The binding site on this rubrerythrin diiron-binding domain-containing protein poses a problem of mixed chemistry. Its helices set leucines and a tyrosine among charged and polar side chains, beside a loop bearing glutamine and lysine. A binder has to cover greasy surface without leaving polar groups buried and unpaired.

Target sequence: MKEDEPGILELLIRHELAIKQLYERYGVAFTEHKDFWQRLAEDEQRHADVLGTLRPEPSINRTLLQESQIKPQAIKLSIGYVESQAERAQKGNINLLQALSIAKDLESALLEKQFSKLSNVASKEMRAILMDLAIETERHRNAVVEMLNAQKQ

Starting 90-residue minibinder: MSRKRSEDDEDEFEFLIELFRMFLGGLSPEVKEEAEELLEELEKKIKRNGDGEEAEELFEEFIEEVEEVFEEYGEPFPEEFKAALEIFFN

Modelled complex:
Amino acid sequence: MKEDEPGILELLIRHELAIKQLYERYGVAFTEHKDFWQRLAEDEQRHADVLGTLRPEPSINRTLLQESQIKPQAIKLSIGYVESQAERAQKGNINLLQALSIAKDLESALLEKQFSKLSNVASKEMRAILMDLAIETERHRNAVVEMLNAQKQ
Amino acid sequence: MSRKRSEDDEDEFEFLIELFRMFLGGLSPEVKEEAEELLEELEKKIKRNGDGEEAEELFEEFIEEVEEVFEEYGEPFPEEFKAALEIFFN
Repeated sequence: MKEDEPGILELLIRHELAIKQLYERYGVAFTEHKDFWQRLAEDEQRHADVLGTLRPEPSINRTLLQESQIKPQAIKLSIGYVESQAERAQKGNINLLQALSIAKDLESALLEKQFSKLSNVASKEMRAILMDLAIETERHRNAVVEMLNAQKQ
Repeated sequence: MSRKRSEDDEDEFEFLIELFRMFLGGLSPEVKEEAEELLEELEKKIKRNGDGEEAEELFEEFIEEVEEVFEEYGEPFPEEFKAALEIFFN
């Protein structure tokens, strides 16, 4: 009997949705920048949806586990961290510079950098989706850095 | 006896370093600055000397150094650093 631990793909999807929630909380907390945070949140939802299109791929979880350094427990740890930061934002215990710093580091593409290591073992469709996520994460990081630099008084 | 090699080890250690970097984002600016310097030093040490058991010692040494930074500033040490270490070396 397996008490199913979610596979890596489901954990990656949950990670995107956790980040979406964080950015929604930042949009509520920092209303002068609500559109910035809401746009990022919408992109994270789309990333989760696109990852979801990979669910029918046979071996997706085996491929991610065997061909990358992604450990399921590390994804769970990251999700817990993101959720704790969302609670911090909800309680008002964070300022805009700190929120931008957290977002910058979340958009460092920790997980997405592993996707390029899936060389010839992943399908063309899987590789294209994962590469597009990596490109979008870099774009997000650049947008966050630009906002952070604009906020330095 | 097992001889292991290690482009996979280097990749694994790089992932752990980046996981540590992610946790720095929520720290106060002074603690973050000092922890980033220590992390950069760790990264250099891993690239020069980072095999197997030597790498674990370097990561443990980093954790001890960062704990001292948190003590200096009176901030509680985040559980995430030690949890990540256990994931990669247990």

Every structure here is modelled, and every verdict on binding is computed from those models rather than measured. Each step makes replacements in the binder and is compared with the best design so far.

Would E to Y at position 18, F to T at 23 and F to I at 88 together mature affinity?

Prediction: No, they erode it severely. In the starting binder, F23 lies against target L77 and Y81, F88 rests on target K71, and E18 only grazes the surface. The variant has no reliable bound arrangement. Removing both rings may be responsible, but no replacement is isolated.

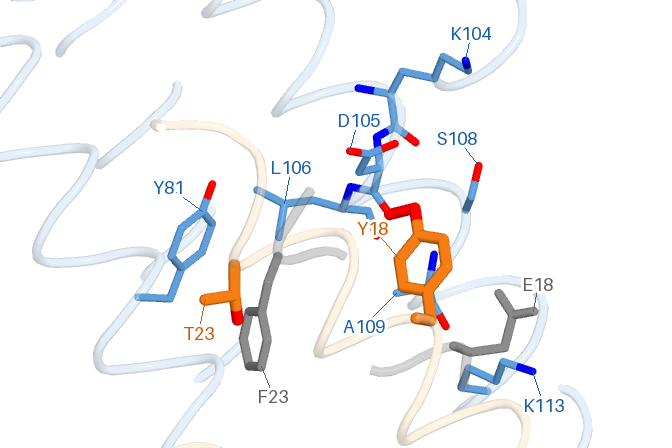
Positions 18 (E to Y) and 23 (F to T) near target Y81, A109 and K113, with old side chains gray, new ones orange and target residues blue. Throughout, dashed lines are the polar contacts of just the one model drawn; some don't hold up in repeat predictions, and the text doesn't count them.

How is binding affected by F to D at position 23 alone?

Prediction: Very negatively. The model no longer places the binder with confidence. Aspartate puts a short, charged group where a ring covered target L77 and Y81, which suggests that this patch needs a nonpolar partner.

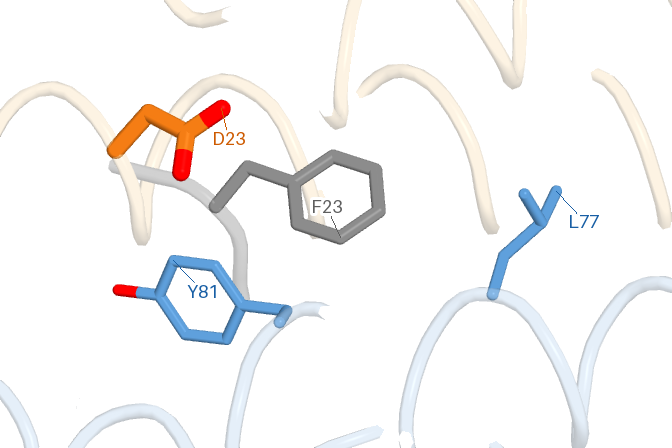
F to D at position 23, with target L77 and Y81.

With F to Y at position 88, would the binder lose grip on the target?

Prediction: No, its grip would tighten. Tyrosine keeps the packing on target K71, reaches A74 and hydrogen-bonds to the backbone of Q69. Its added hydroxyl plausibly explains the gain, although binder E12 loses its salt bridge to target K71. This becomes the best design so far.

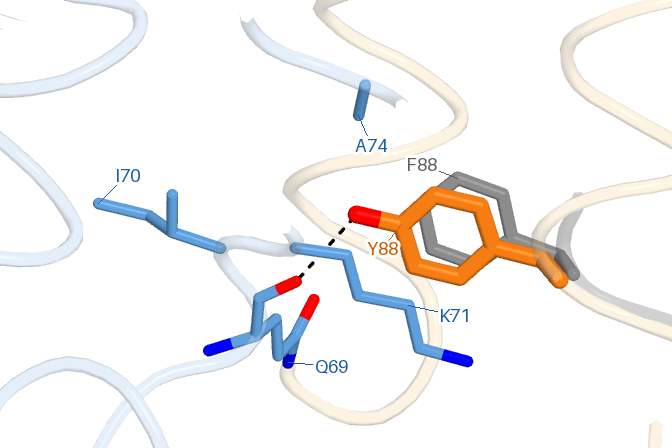
F to Y at position 88, with target Q69, K71 and A74.

Could L to I at position 16, F to Y at 23 and I to L at 87 cost the binder some grip?

Prediction: Yes, the grip loosens greatly, and no dependable pose remains. Binder L16 only brushed target Q69, whereas F23 covered L77 and Y81, and I87 sat against K71 and Q73. These replacements look conservative, yet the surface apparently cannot accommodate them together.

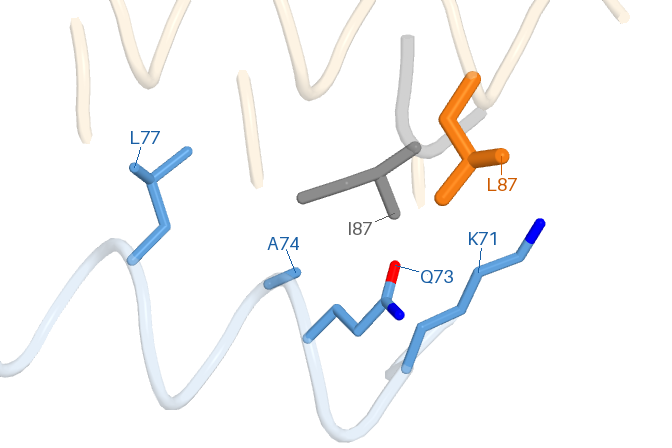
I to L at position 87, overlaid on the earlier pose, with target K71, Q73 and L77.

Would G to Y at position 26 count as an affinity-maturing change?

Prediction: No, affinity falls steeply. This loop glycine hydrogen-bonds through its backbone to target R88, and with tyrosine the binder finds no convincing fit. The ring may crowd the target, or the loop may need backbone angles that glycine adopts most easily.

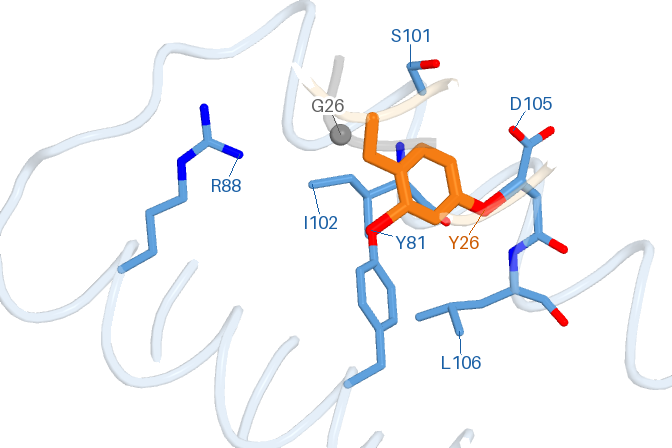
G to Y at position 26, with target Y81, R88 and I102.

What does M to A at position 22 do to binding?

Prediction: It harms it badly. The methionine, in the binder's first helix, nestles among target S78, Y81 and L106. Alanine is probably too short to fill that space, and the binder's placement becomes uncertain.

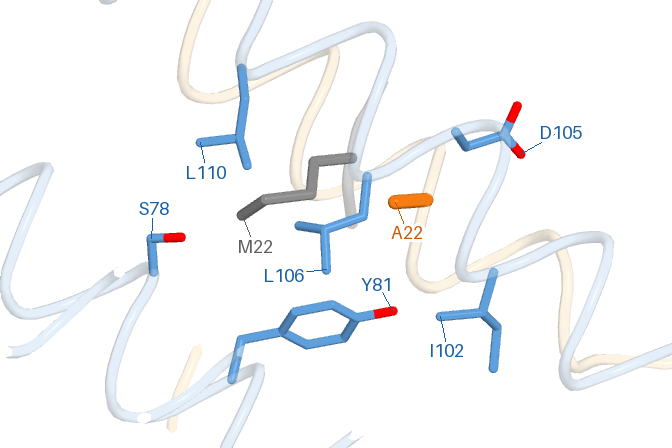
M to A at position 22, with target S78, Y81 and L106.

If a variant had A to M at position 83, I to S at 87 and Y to R at 88, would it lose grip?

Prediction: Yes, its grip would loosen drastically, leaving no trustworthy pose. These fourth-helix positions had covered target K71, Q73, A74 and L77. Serine gives up nonpolar bulk, arginine brings positive charge toward target K71, and methionine may be crowded; any could contribute.

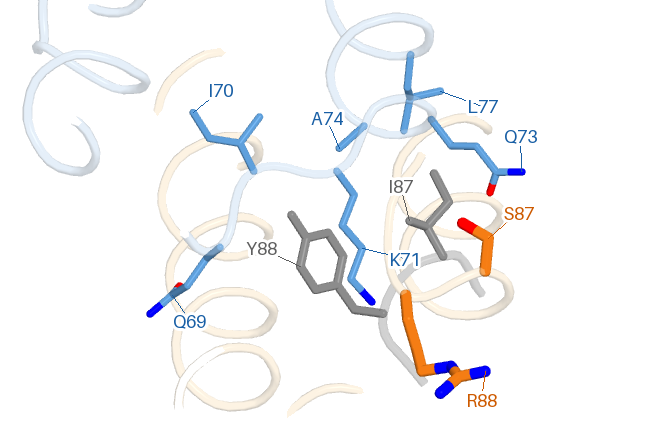
Y to R at position 88 and I to S at 87, overlaid on the earlier pose, with target Q69, K71 and Q73.

Could E to A at position 14, K to Y at 32 and E to F at 80 weaken the hold?

Prediction: No, it stays about as before. Binder F80 extends its packing from target L77 to G80, Y81 and S84, but the salt bridges from positions 14 and 32 to target K117 and D105 disappear. Gains and losses may cancel, and none of these replacements is kept.

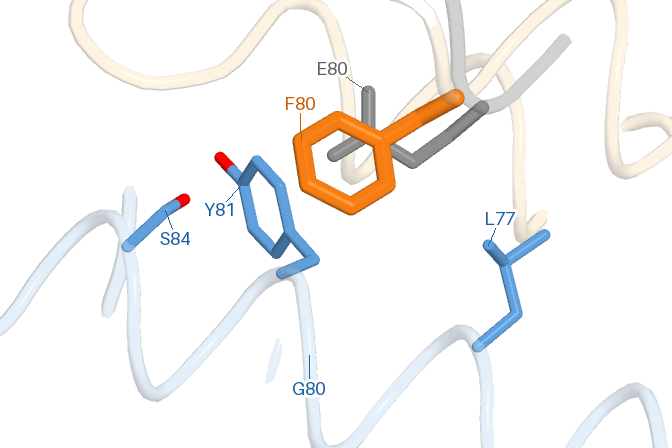
E to F at position 80, with target L77, G80, Y81 and S84.

Does L to F at position 27 mature affinity?

Prediction: No, affinity stays essentially flat. Either side chain at this loop position only skims target Q98, so the ring seems to find nothing to cover. Leucine stays.

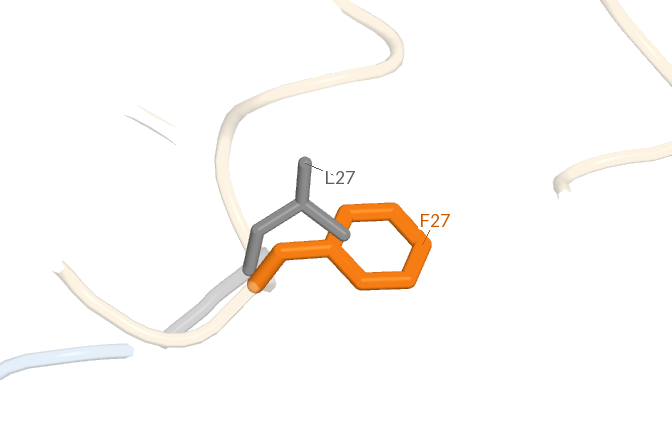
L to F at position 27, with no target residue near enough to draw.

How does binding respond to D to N at position 11, E to Q at 12 and E to D at 18?

Prediction: Positively. The shorter D18 retains the salt bridge to target K113 and now packs against L110. Binder N11 keeps a backbone hydrogen bond to target Q69, while Q12 loses one, and binder E14 gains a hydrogen bond to target Q114. Closer packing or reduced negative charge on this acidic helix may help, but the credit cannot be divided. All three are carried forward.

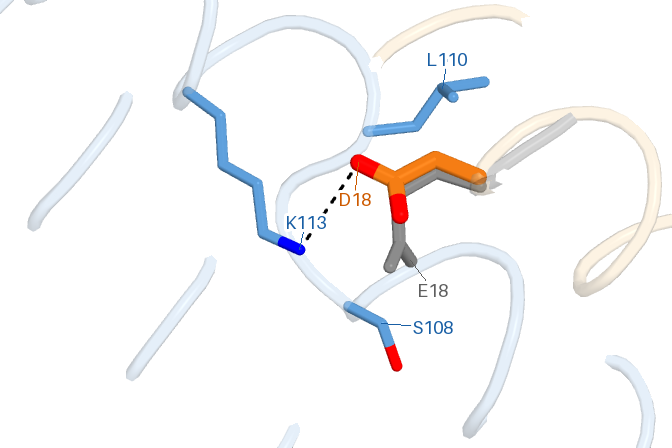
E to D at position 18, with target S108, L110 and K113.

Would the binder lose grip with Q to E at position 12, F to Y at 13 and F to E at 23?

Prediction: Yes, a great deal, and its position becomes unresolved. Binder positions 12 and 13 had only glancing contact with target Q69. The likelier cause is a carboxylate facing target L77 and Y81, echoing aspartate at position 23.

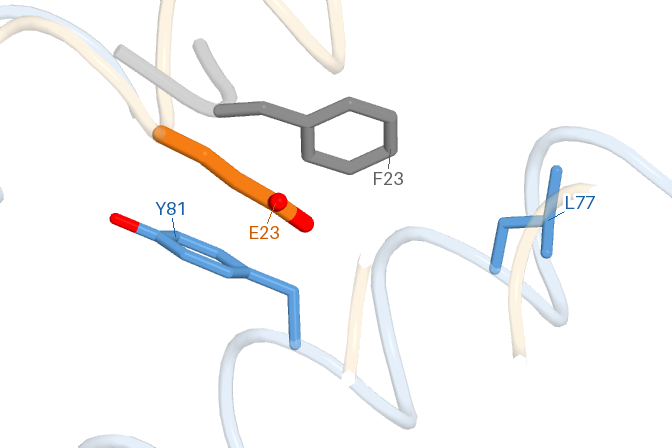
F to E at position 23, with target L77 and Y81.

Could Q to N at position 12, E to Q at 80 and I to L at 87 cost some grip?

Prediction: Yes, the grip loosens sharply, although the binder still docks. Position 12 remains marginal, and Q80 withdraws from target L77 and Y81. Binder L87 reaches target A74 but loses its packing and backbone hydrogen bond with K71. Binder F23 also slips off target L77, suggesting that small changes disturb the wider fit.

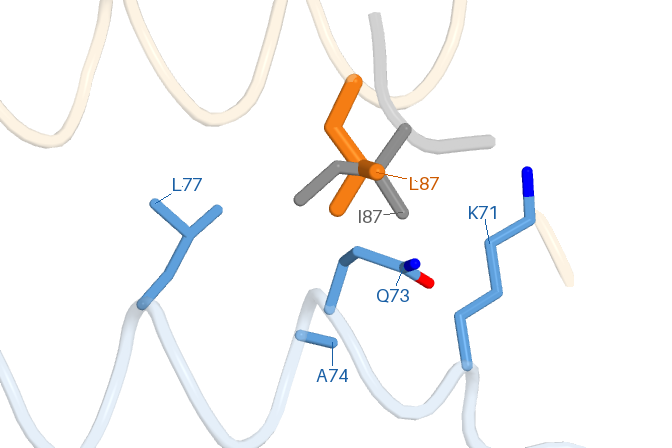
I to L at position 87, with target K71, Q73, A74 and L77.

Would Q to L at position 12, L to Y at 19 and F to A at 23 be considered affinity-maturing?

Prediction: No, they erode affinity heavily, and no credible complex emerges. Alanine cannot cover target L77 and Y81 as the ring did. Tyrosine may also be too bulky where binder L19 lightly met target A74, S78 and L110.

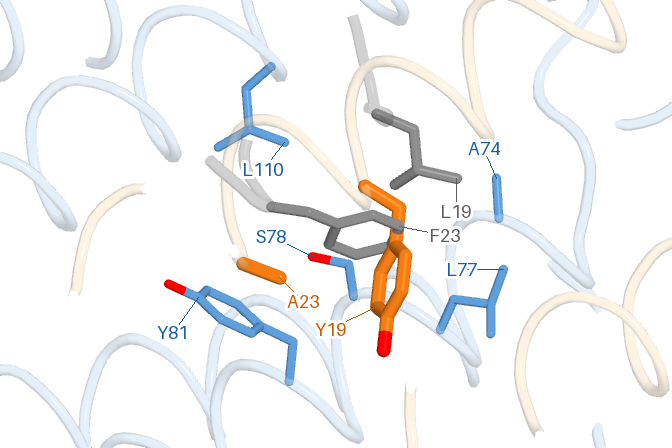
L to Y at position 19 and F to A at 23, with target A74, L77, Y81 and L110.

How is binding affected by L to M at position 19, F to S at 23 and G to R at 25?

Prediction: Very negatively, with no settled pose. Serine removes the ring from target L77 and Y81. Arginine adds a long side chain where binder G25 came close enough for a backbone hydrogen bond to target S101, so crowding is also possible.

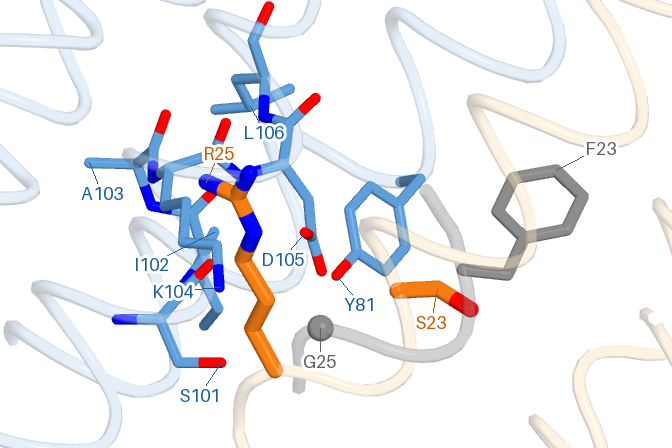
G to R at position 25 and F to S at 23, overlaid on the earlier pose, with target Y81, S101 and D105.

If F to H at position 23, G to F at 25 and K to R at 32 were made, would grip be lost?

Prediction: Yes, it would slacken enormously, and the docking becomes doubtful. Histidine offers target L77 and Y81 a smaller, more polar ring, while phenylalanine adds bulk beside target S101. Arginine preserves the charge that paired with target D105, making it the least obvious suspect.

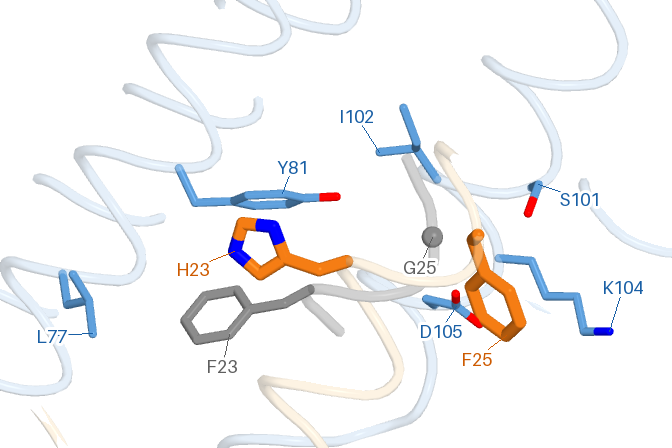
G to F at position 25 and F to H at 23, overlaid on the earlier pose, with target L77, Y81 and S101.

Could L to M at position 19, on its own, cost the binder grip?

Prediction: No, the grip is about unchanged. Methionine packs on target A74 and L77 where leucine made only light contact, but this brings no clear benefit and it is not kept. Its tolerance here points to positions 23 and 25 in the earlier combination.

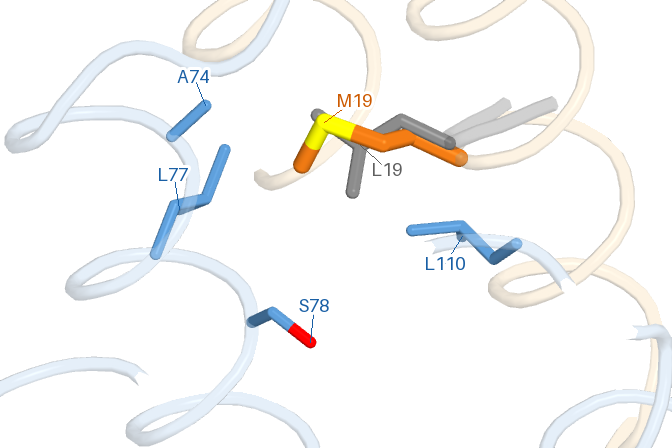
L to M at position 19, with target A74, L77, S78 and L110.

Would F to Q at position 15, G to S at 25 and N to A at 49 mature affinity?

Prediction: Yes, they do. Binder Q15 gives up much of phenylalanine's packing, but still touches target L111 and hydrogen-bonds to the backbone of Q69. Binder S25 keeps the backbone bond to target S101 and adds packing on I102 and D105. Position 49 has no lasting target contact either way. Binder D8 and N11 form new hydrogen bonds to target Q69, while E14 loses its bonds to Q69 and Q114. No single replacement can claim the gain, and all three are retained.

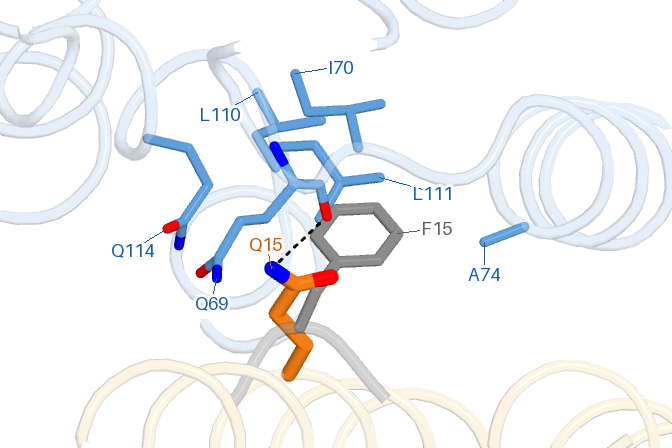
F to Q at position 15, with target Q69, L110, L111 and Q114.

What happens to binding with N to E at position 11, E to S at 80 and Y to A at 88?

Prediction: It suffers greatly, and the model cannot seat the binder reliably. Binder N11 had hydrogen-bonded to target Q69 and Q114, E80 lay on L77, and Y88 covered K71 and A74. Losing the ring is a plausible cause, though all three contacts are altered at once.

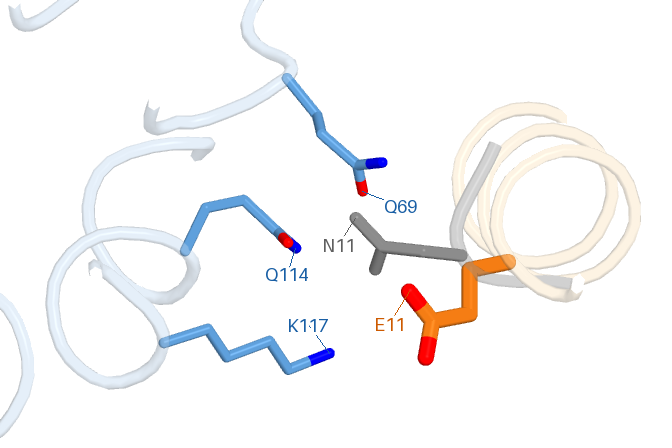
N to E at position 11, overlaid on the earlier pose, with target Q69, Q114 and K117.

The best design overall carries N11, Q12, Q15, D18, S25, A49 and Y88. It is predicted to bind far better than the start, with a confidently modelled interface.

Final sequence: MSRKRSEDDENQFEQLIDLFRMFLSGLSPEVKEEAEELLEELEKKIKRAGDGEEAEELFEEFIEEVEEVFEEYGEPFPEEFKAALEIYFN

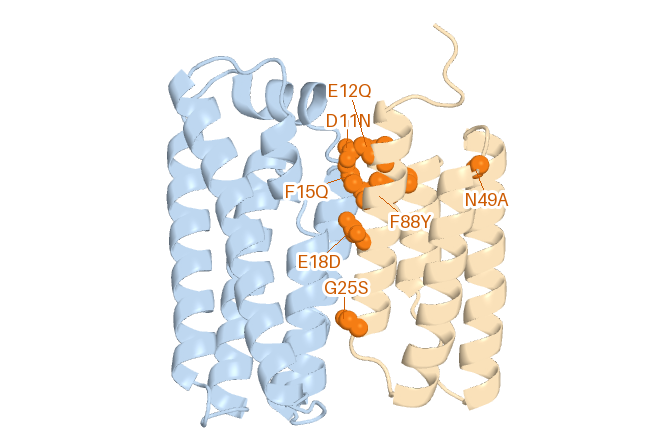
The final complex, with the target pale blue, the binder pale orange and side chains that differ from the start as orange spheres.

The predictions favor a nonpolar center: binder F23 on target L77 and Y81, with M22 reaching Y81 and L106. Binder I87 and Y88 cover the stretch around target K71 and A74, where tyrosine outperforms phenylalanine. Small residues suit the end of the first helix, with serine at 25 beside target S101 and glycine at 26 bonding to target R88.

At the rim, the models favor neutral amides at binder positions 11, 12 and 15 around target Q69, and aspartate at 18 against target K113, although these and S25 arrive only in combinations. They argue against charge at position 23, where every variant tried fares badly, and against shortening M22 or putting a large ring at 26. Bulk at 25 and leucine at 87 are also suspect, though neither is tested alone.